# An antibody Fv against a peptidase S24/S26 domain

Our target is a peptidase S24/S26A/S26B/S26C domain-containing protein from Gammaproteobacteria: MLKLFRTSGSSMLPTIKPRDILLIRSDSEICTGDLVVVNIRAIGLVVKRINQLDGKTLKLIGDNSRLGSSICGVAMDKRCVIGKVIVSLTLPFKLKFFGRGSNIVHN

Our starting Fv: VH: EVQLVESGGGLVQPGGSLRLSCAASGFTYILYVYHWVRQAPGKGLEWVASILPSFNIPYYADSVKGRFTISADTSKNTAYLQMNSLRAEDTAVYYCARLPFIFTYDTITYQQYWGQGTLVTVSS VL: DIQMTQSPSSLSASVGDRVTITCRASQSIDDELAWYQQKPGKAPKLLIYSASTLQSGVPSRFSGSRSGTDFTLTISSLQPEDFATYYCQQQYGYPLTFGQGTKVEIK

Backbone model:
């Protein structure tokens, strides 16, 4: 299933810019290195990268090395993942396509 | 095949109003932006307005801000341009376009679709 | 606002000629430039996006290139169906802006 998500904040720079439009796929298998939208209790929906994936748990990291987060390094249930980011759009026209492990591909 | 059909053009007096429609047929896509581009008789192309329907994010050329309103109805697969306080310089063929779009299962493509245009004439 | 200066405003050429049209941006727009072809009474047709990427279904005789803020559309061997008006459009930022157009006429 595909969903749209609009980002805010800077935790994923330079990969994802604030106010980017993300296309996410909720029925995709996830792996280490994937960009994901996650639902964090008391925080809400955020975009992070999977740093570790161990059975039913994962650990998250932001791509912006200048920002820390209270959720980085905390083991979390995989069910917090809403979906895998497959495309980002920076308006008006800039598209980025993310393949396996969220490597950028260009079509 | 996706087709776009503009309608609602015609002759109107200065200060009048018109509403243009851009009806899309064919496959439904998840990520796309509507654009209105106009061309005065014998002149070049001029961007007018854009909207990202999923978030209702509109953008306008300075020449039309405050007078024109772009909107979209995703359930009807249609975009609209409400044109108020029309002036002689708004006389043009108005094109709509849908850009870009993405398929979900086997390909991600960059594709543009354009209508054939609708003429708006603003004259006394 | 980003100004697009397109040249020439018109040119005359024969079938088989190599044709070159240029656009200059008033500031850096990265590769966010599209080329359109328009025939009388018809909507614009996308030829090239991202400065050099050929749109699906467009003949390979069309190509685009970038050097800094200078962009070039080249038709390697002009065909009868290529007599039209060509426009560049910057897609880097709002407001979107077109060049003035180049009319390519038969000699």
């Amino acid at each position: 299933m595909l969903k749209l998500f609009r980002t805010s904040g800077s935790s994923m720079l330079p990969t994802i810019k604030p106010r980017d439009i993300l296309l996410i796929r909720s029925d995709s298998e996830i792996c280490t290195g994937d960009l994901v939208v996650v639902n964090i209790r008391a925080i809400g929906l955020v975009v992070k990268r999977i740093n570790q994936l161990d059975g039913k748990t994962l650990k998250l990291i932001g791509d912006n090395s200048r920002l820390g987060s209270s959720i980085c390094g905390v083991a979390m249930d995989k069910r917090c993942v809403i979906g895998k980011v497959i495309v980002s759009l920076t308006l008006p026209f800039k598209l980025k396509f993310f393949g396996r492990g969220s490597n950028i591909v260009h079509n | 095949e996706v087709q776009l059909v503009e309608s609602g053009g015609g002759l109107v007096q200065p200060g009048g109003s018109l509403r243009l429609s851009c009806a899309a047929s064919g496959f439904t896509y998840i990520l796309y932006v509507y654009h209105w581009v106009r061309q005065a008789p014998g002149k070049g192309l001029e961007w007018v307005a854009s909207i990202l329907p999923s978030f209702n994010i509109p953008y306008y050329a300075d020449s039309v801000k405050g007078r024109f309103t772009i909107s979209a109805d995703t359930s009807k697969n249609t975009a609209y341009l409400q044109m108020n306080s029309l002036r002689a310089e708004d006389t043009a063929v108005y094109y709509c376009a849908r850009l870009p779009f993405i398929f979900t299962y086997d390909t991600i493509t960059y594709q543009q679709y354009w209508g054939q245009g609708t003429l708006v004439t603003v004259s006394s | 606002d980003i100004q697009m200066t397109q040249s020439p405003s018109s040119l005359s050429a024969s079938v088989g000629d190599r044709v070159t049209i240029t656009c200059r941006a008033s500031q850096s727009i990265d590769d966010e430039l599209a080329w359109y072809q328009q025939k009388p009474g018809k909507a614009p047709k996308l030829l090239i996006y991202s400065a050099s990427t050929l749109q699906s279904g467009v003949p390979s005789r069309f190509s685009g290139s970038r050097s800094g803020t200078d962009f070039t559309l080249t038709i390697s061997s002009l065909q009868p169906e290529d007599f039209a008006t060509y426009y560049c459009q910057q897609q880097y930022g709002y407001p979107l802006t077109f060049g003035q157009g180049t009319k390519v006429e038969i000699k």

The site is a largely hydrophobic set of strands, including Leu4, Ile21, Val87, Leu89, Leu95 and Phe97, beside a loop carrying Leu91, Pro92 and Phe93. Target residues have no prefix, while H: and L: mark the binder's heavy and light chains, each numbered sequentially. All structures and outcomes here are computed, with no experiment behind them.

Each trial applies script-chosen replacements to the best design so far, the template.

## Around the Phe93 loop

Trial 1 is H:p.Val33Phe/H:p.Ile57Leu/H:p.Asp106Tyr. Against this target, the variant is a better predicted binder than the template, and takes its place. H:Val33 has no stable contact, whereas H:Phe33 reaches Leu89, Leu91 and Phe93. H:Leu57 keeps the contact with Arg6, and H:Tyr106 just grazes Ile104. A ring covering hydrophobic surface is a plausible explanation, though these replacements cannot be separated.

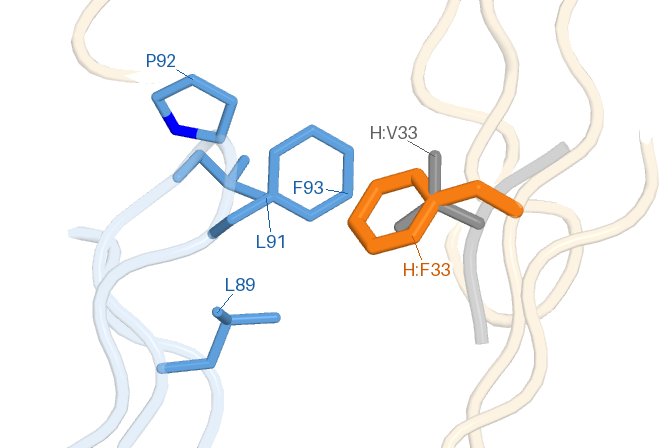
H:p.Val33Phe beside Leu89, Leu91, Pro92 and Phe93, with the old side chain gray, the new one orange and target residues blue. Dashes in these pictures mark polar contacts in a single prediction; the text goes by what most predictions agree on, which may be fewer bonds.

Trial 2 is H:p.Phe33Met/H:p.Thr104Ser/L:p.Gln91Glu/L:p.Gly93Thr. My guess from the model is that this leaves binding about unchanged, so the template stays. H:Met33 only brushes the loop, but H:Leu52 gains Leu91 and H:Tyr110 gains Phe93, perhaps compensating. L:Glu91 still lies against Phe93.

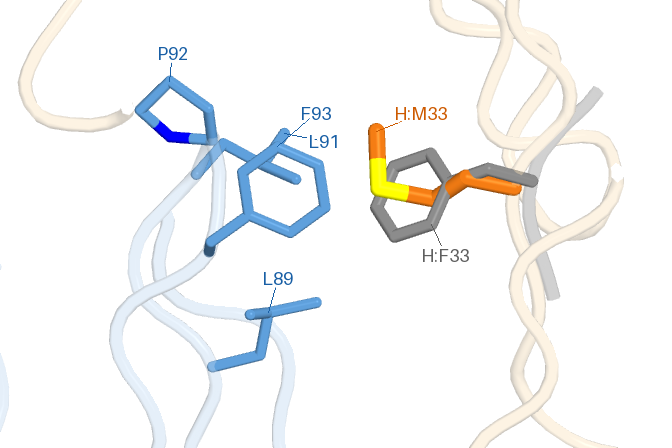
H:p.Phe33Met beside Leu89, Leu91, Pro92 and Phe93.

In trial 3, once H:p.Leu52Tyr/H:p.Phe103Tyr/H:p.Ile108Val is introduced, the predicted interaction weakens sharply. In the template, H:Leu52 meets Ile21, H:Phe103 meets Leu2 and Leu23, and H:Ile108 meets Val87 and Phe97. Hydroxyls may be costly among such nonpolar partners, but the variant cannot be placed reliably enough to tell.

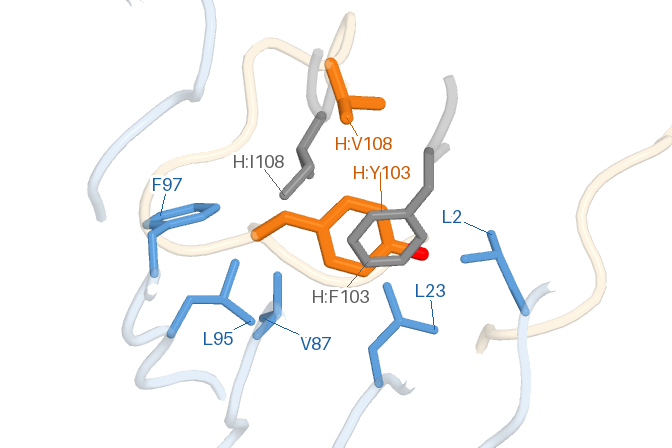
H:p.Phe103Tyr/H:p.Ile108Val laid onto the template's pose, near Leu2, Leu23, Val87 and Phe97.

Trial 4 is H:p.Leu99Arg/H:p.Thr107Lys/L:p.Gly93Gln. On this prediction, binding would be much the same, and we keep the template. H:Arg99 rests against Phe93 as leucine does, which suits arginine's long aliphatic stem. H:Lys107 skims Asn103, and a salt bridge from L:Asp31 to Lys94 appears without evident net benefit.

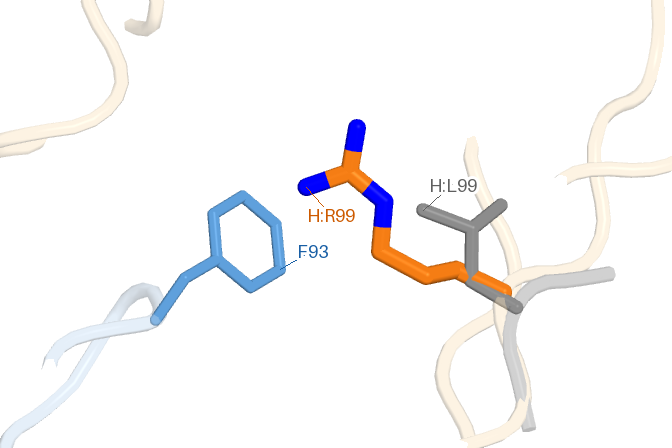
H:p.Leu99Arg beside Phe93.

For trial 5, the flag on H:p.Leu57Pro/H:p.Tyr59His/H:p.Phe101Trp/L:p.Glu32Leu is a possible large loss of predicted affinity. The original residues contact Arg6, Leu91, Leu95 and Lys94, respectively. Proline restricts the backbone, tryptophan needs room, and leucine cannot form glutamate's salt bridge. With no trustworthy pose, I cannot say which matters.

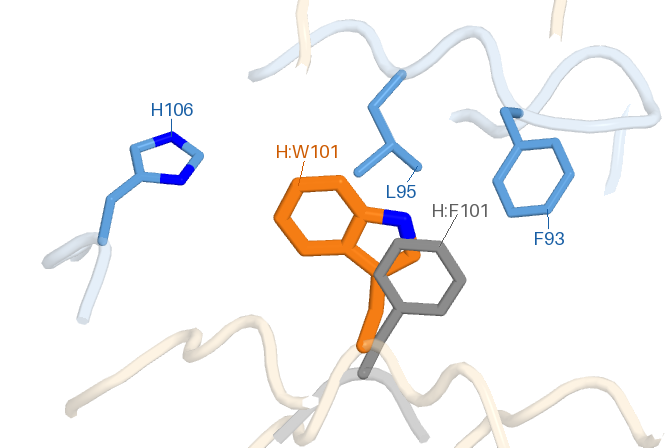
H:p.Phe101Trp beside Phe93, Leu95 and His106.

## Pro92 and the CDR-H2 side

Trial 6 is H:p.His35Met/L:p.Asp31Glu/L:p.Tyr94Met. As a result, computed affinity decreases. H:Met35 gives up histidine's contact with Phe93, and L:Met94 hardly reaches Pro92. H:Leu52 also loses Ile21, and H:Tyr59 loses Leu91. Flat rings may cradle this loop better than flexible methionines.

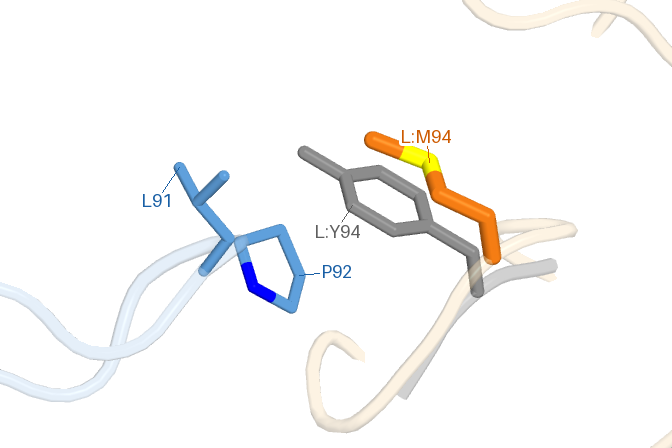
L:p.Tyr94Met beside Leu91 and Pro92.

In trial 7, the H:p.Leu52Phe/L:p.Asp31Gly/L:p.Tyr94Met variant is a far worse predicted binder than the template. H:Phe52 keeps Ile21 and adds Leu89, while H:Phe33 trades Leu89 for Pro92 and H:Tyr59 loses Leu91. This time L:Met94 holds Pro92. Both aromatics tried in place of H:Leu52 accompany large losses, so I suspect crowding.

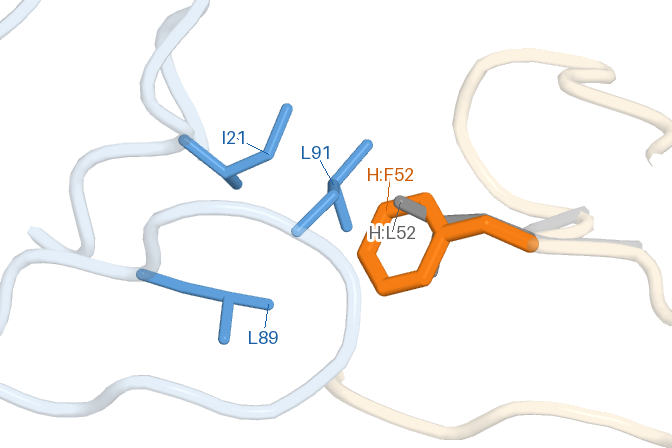
H:p.Leu52Phe beside Ile21, Leu89 and Leu91.

Trial 8 is H:p.Ser54Met/H:p.Tyr106Leu/L:p.Tyr49Asn. My expectation from the model is that this weakens binding. H:Met54 sits more fully against Leu4 than serine does. H:Leu106 brushes Phe97 instead of Ile104, and the framework residue L:Asn49 brushes Asn107. These contacts do not explain the decline.

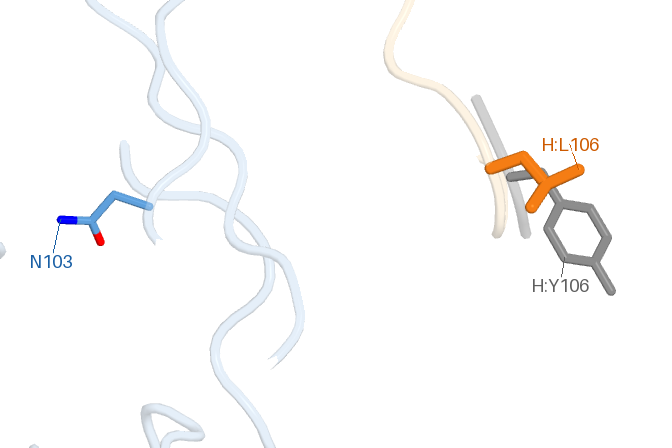
H:p.Tyr106Leu beside Asn103.

In trial 9, once H:p.Leu57Tyr/H:p.Thr107Ser/H:p.Ile108Val is introduced, the modelled interaction weakens. H:Tyr57 adds a hydrogen bond to Arg6, but H:Val108 meets Leu95 instead of Val87 and Phe97, and H:His35 loses Phe93. The new bond apparently fails to offset the rearranged packing.

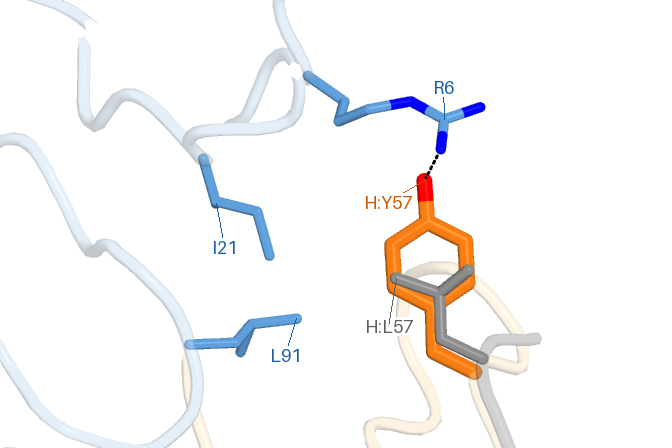
H:p.Leu57Tyr beside Arg6, Ile21 and Leu91.

## The strands beneath CDR-H3

Trial 10 is H:p.Tyr105Gly/H:p.Ile108Ala/L:p.Glu32Gln. On this prediction, binding would be stronger, and the variant becomes the template. H:Ala108 keeps Phe97 and releases Val87, which H:Phe103 picks up. H:Gly105 grazes Ile86, where tyrosine grazes Arg25. L:Gln32 gives up the salt bridge to Lys94, so that pairing looks dispensable. Smaller side chains may let CDR-H3 settle against the strands.

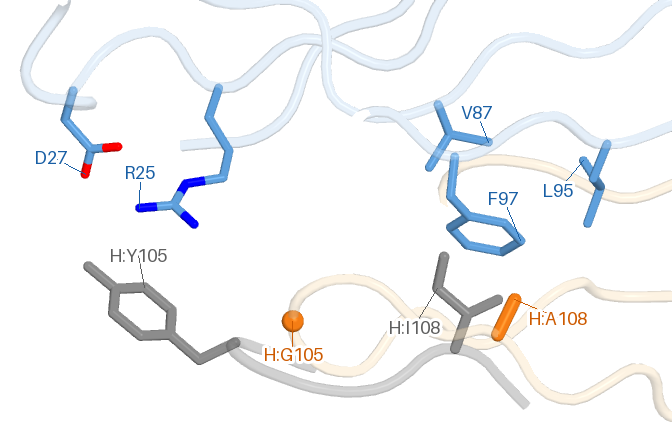
H:p.Tyr105Gly/H:p.Ile108Ala beside Arg25, Val87, Leu95 and Phe97.

For trial 11, the flag on H:p.Tyr59Leu/H:p.Phe101Ile/L:p.Tyr94Trp is a possible steep fall in computed affinity. In the template, H:Tyr59 skims Leu91, H:Phe101 spans Phe93 and Leu95, and L:Tyr94 covers Pro92. Changing these rings together may spoil the fit around the loop, but there is no dependable pose to inspect.

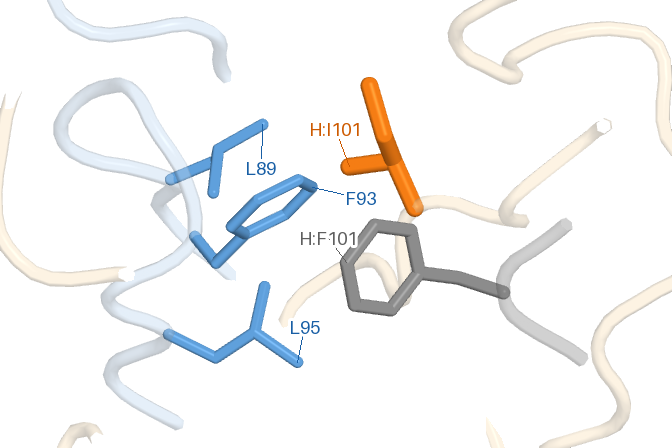
H:p.Phe101Ile laid onto the template's pose, near Leu89, Phe93 and Leu95.

Trial 12 is H:p.Tyr110Ile/H:p.Gln112Glu/L:p.Tyr92Asp/L:p.Gly93Gln. With these replacements, predicted affinity roughly holds, and the template stays. H:Glu112 has no lasting contact, and both light-chain positions remain at the loop's fringe, which may explain their tolerance. H:Ile110 lacks tyrosine's packing against Phe93, and H:Phe101 loses that partner too, at surprisingly little cost.

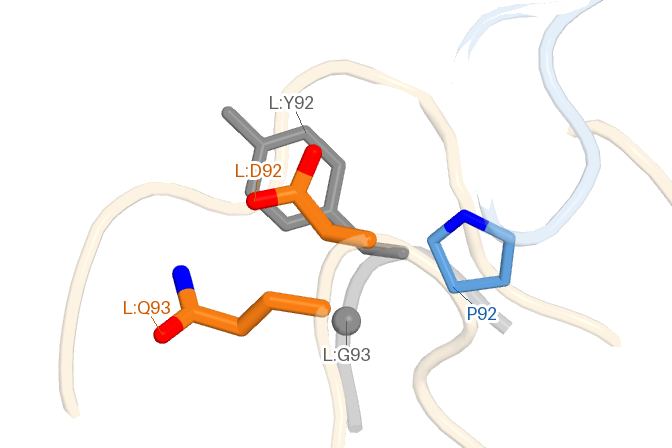
L:p.Tyr92Asp/L:p.Gly93Gln beside Pro92.

In trial 13, the H:p.Leu57Ile/H:p.Phe101Ile/H:p.Ala108Leu/L:p.Tyr94Phe variant is a much worse predicted binder than the template. H:Ile101 keeps Leu95 but loses Phe93, H:Leu108 adds Leu95, and H:Phe33 loses Leu89. H:Ile57 and L:Phe94 retain Arg6 and Pro92. Losing a ring while adding bulk nearby may unsettle CDR-H3.

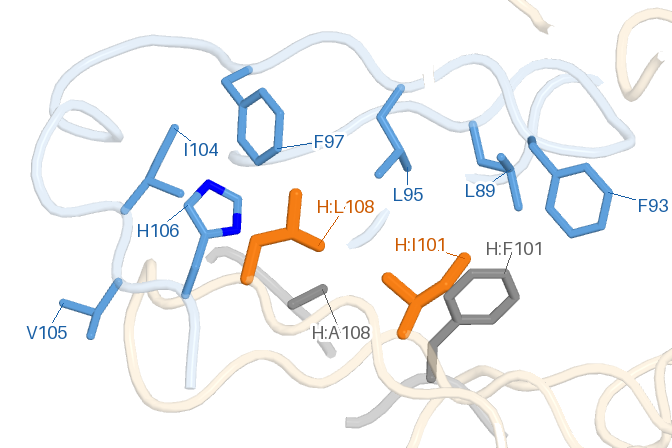
H:p.Phe101Ile/H:p.Ala108Leu beside Leu89, Phe93, Leu95 and Phe97.

## Where CDR-H3 meets the light chain

Trial 14 is H:p.Tyr106Trp/L:p.Gln91Val/L:p.Leu96Pro. My guess from the prediction is that this greatly weakens binding. H:Trp106 meets Ser28 and Arg100 instead of Gly99. L:Val91 and L:Pro96 keep Phe93, but the latter loses Pro92. The whole binder shifts, gaining other loop contacts while H:Leu31, H:Phe33 and H:Leu52 each lose a hydrophobic partner. Either chain could be driving the movement.

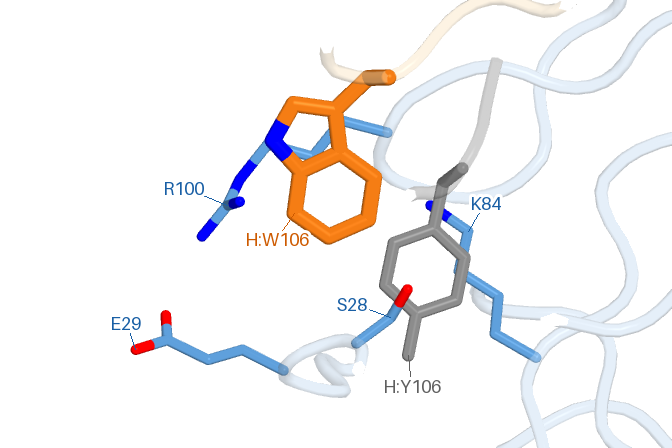
H:p.Tyr106Trp near Ser28, Glu29, Lys84 and Arg100, with the old binder laid onto the new pose.

In trial 15, once H:p.Leu99Arg/H:p.Thr107Lys/L:p.Gly93Gln/L:p.Tyr94Phe is introduced, the modelled interaction strengthens, giving us a new template. H:Arg99 keeps Phe93, L:Phe94 keeps Pro92, and H:Lys107 reaches Asn107. Packing also redistributes: H:Phe33 gains Pro92, H:Phe103 gains Leu95, H:Phe101 takes over Leu89 from H:Leu31 and H:Phe33, and H:Leu52 releases Ile21.

Notice that three of these replacements are neutral together in trial 4, and the fourth accompanies a large loss in trial 13. Context seems to matter, and none earns the credit alone.

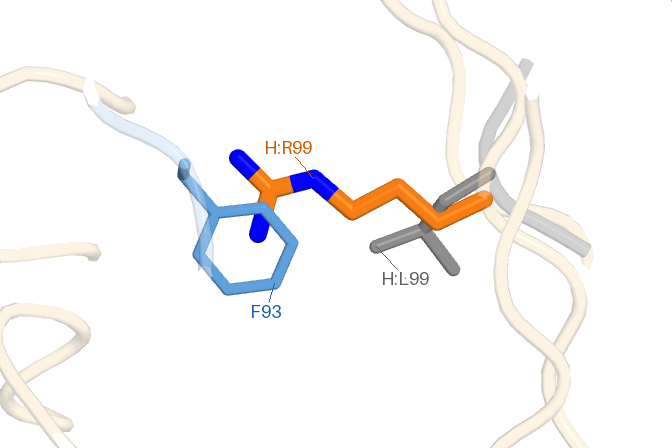
H:p.Leu99Arg beside Phe93.

Trial 16 is H:p.Tyr59Phe/L:p.Asp30Gln/L:p.Tyr92Phe/L:p.Gln93Met. On this prediction, binding would be weaker. The glancing contacts with Leu91, Pro92 and Lys94 persist, and L:Leu96 even gains Pro92, so the contacts leave this result unexplained.

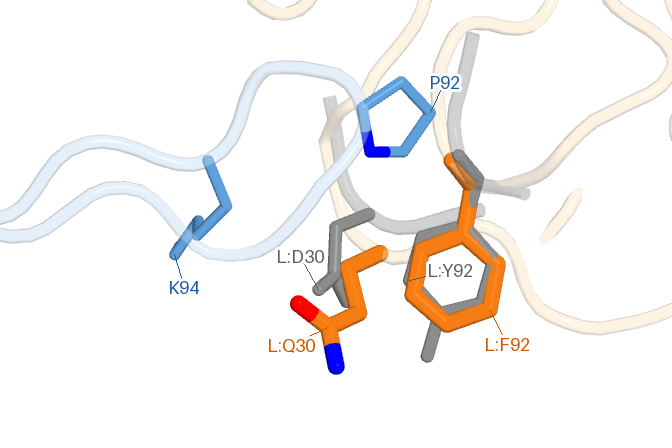
L:p.Asp30Gln/L:p.Tyr92Phe beside Pro92 and Lys94.

## The whole interface

The best design is the trial 15 variant, which also carries the replacements from trials 1 and 10: VH: EVQLVESGGGLVQPGGSLRLSCAASGFTYILYFYHWVRQAPGKGLEWVASILPSFNLPYYADSVKGRFTISADTSKNTAYLQMNSLRAEDTAVYYCARRPFIFTGYKATYQQYWGQGTLVTVSS VL: DIQMTQSPSSLSASVGDRVTITCRASQSIDDQLAWYQQKPGKAPKLLIYSASTLQSGVPSRFSGSRSGTDFTLTISSLQPEDFATYYCQQQYQFPLTFGQGTKVEIK

Its predicted binding is far better than the starting design's, although confidence in the interface is only moderate.

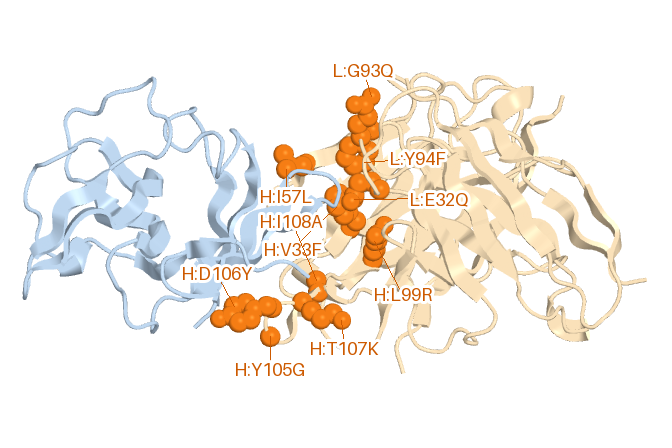
The final complex, with the target pale blue, the binder pale orange and side chains that differ from the start as orange spheres.

So what does this target want? The predictions favor aromatic cover for its hydrophobic surface: H:Phe33 over the loop, H:Phe101 between loop and strands, and H:Phe103 and H:Tyr106 around Phe97. H:Ile30 and H:Phe55 cover the Leu4 end, though neither is varied, and H:Leu57 lies along Arg6.

They also favor tyrosine or phenylalanine at L:94 against Pro92, and a wall around Phe93 built from L:Gln91, L:Leu96 and leucine or arginine at H:99. Small residues at H:105 and H:108 do well together, and a salt bridge from L:32 appears optional.

They disfavor variants with aromatics at H:52, methionine or tryptophan at L:94, proline at H:57 or L:96, or replacements of H:Tyr59 or H:Phe101. Every trial changes several residues, so each of these preferences is an inference from combinations.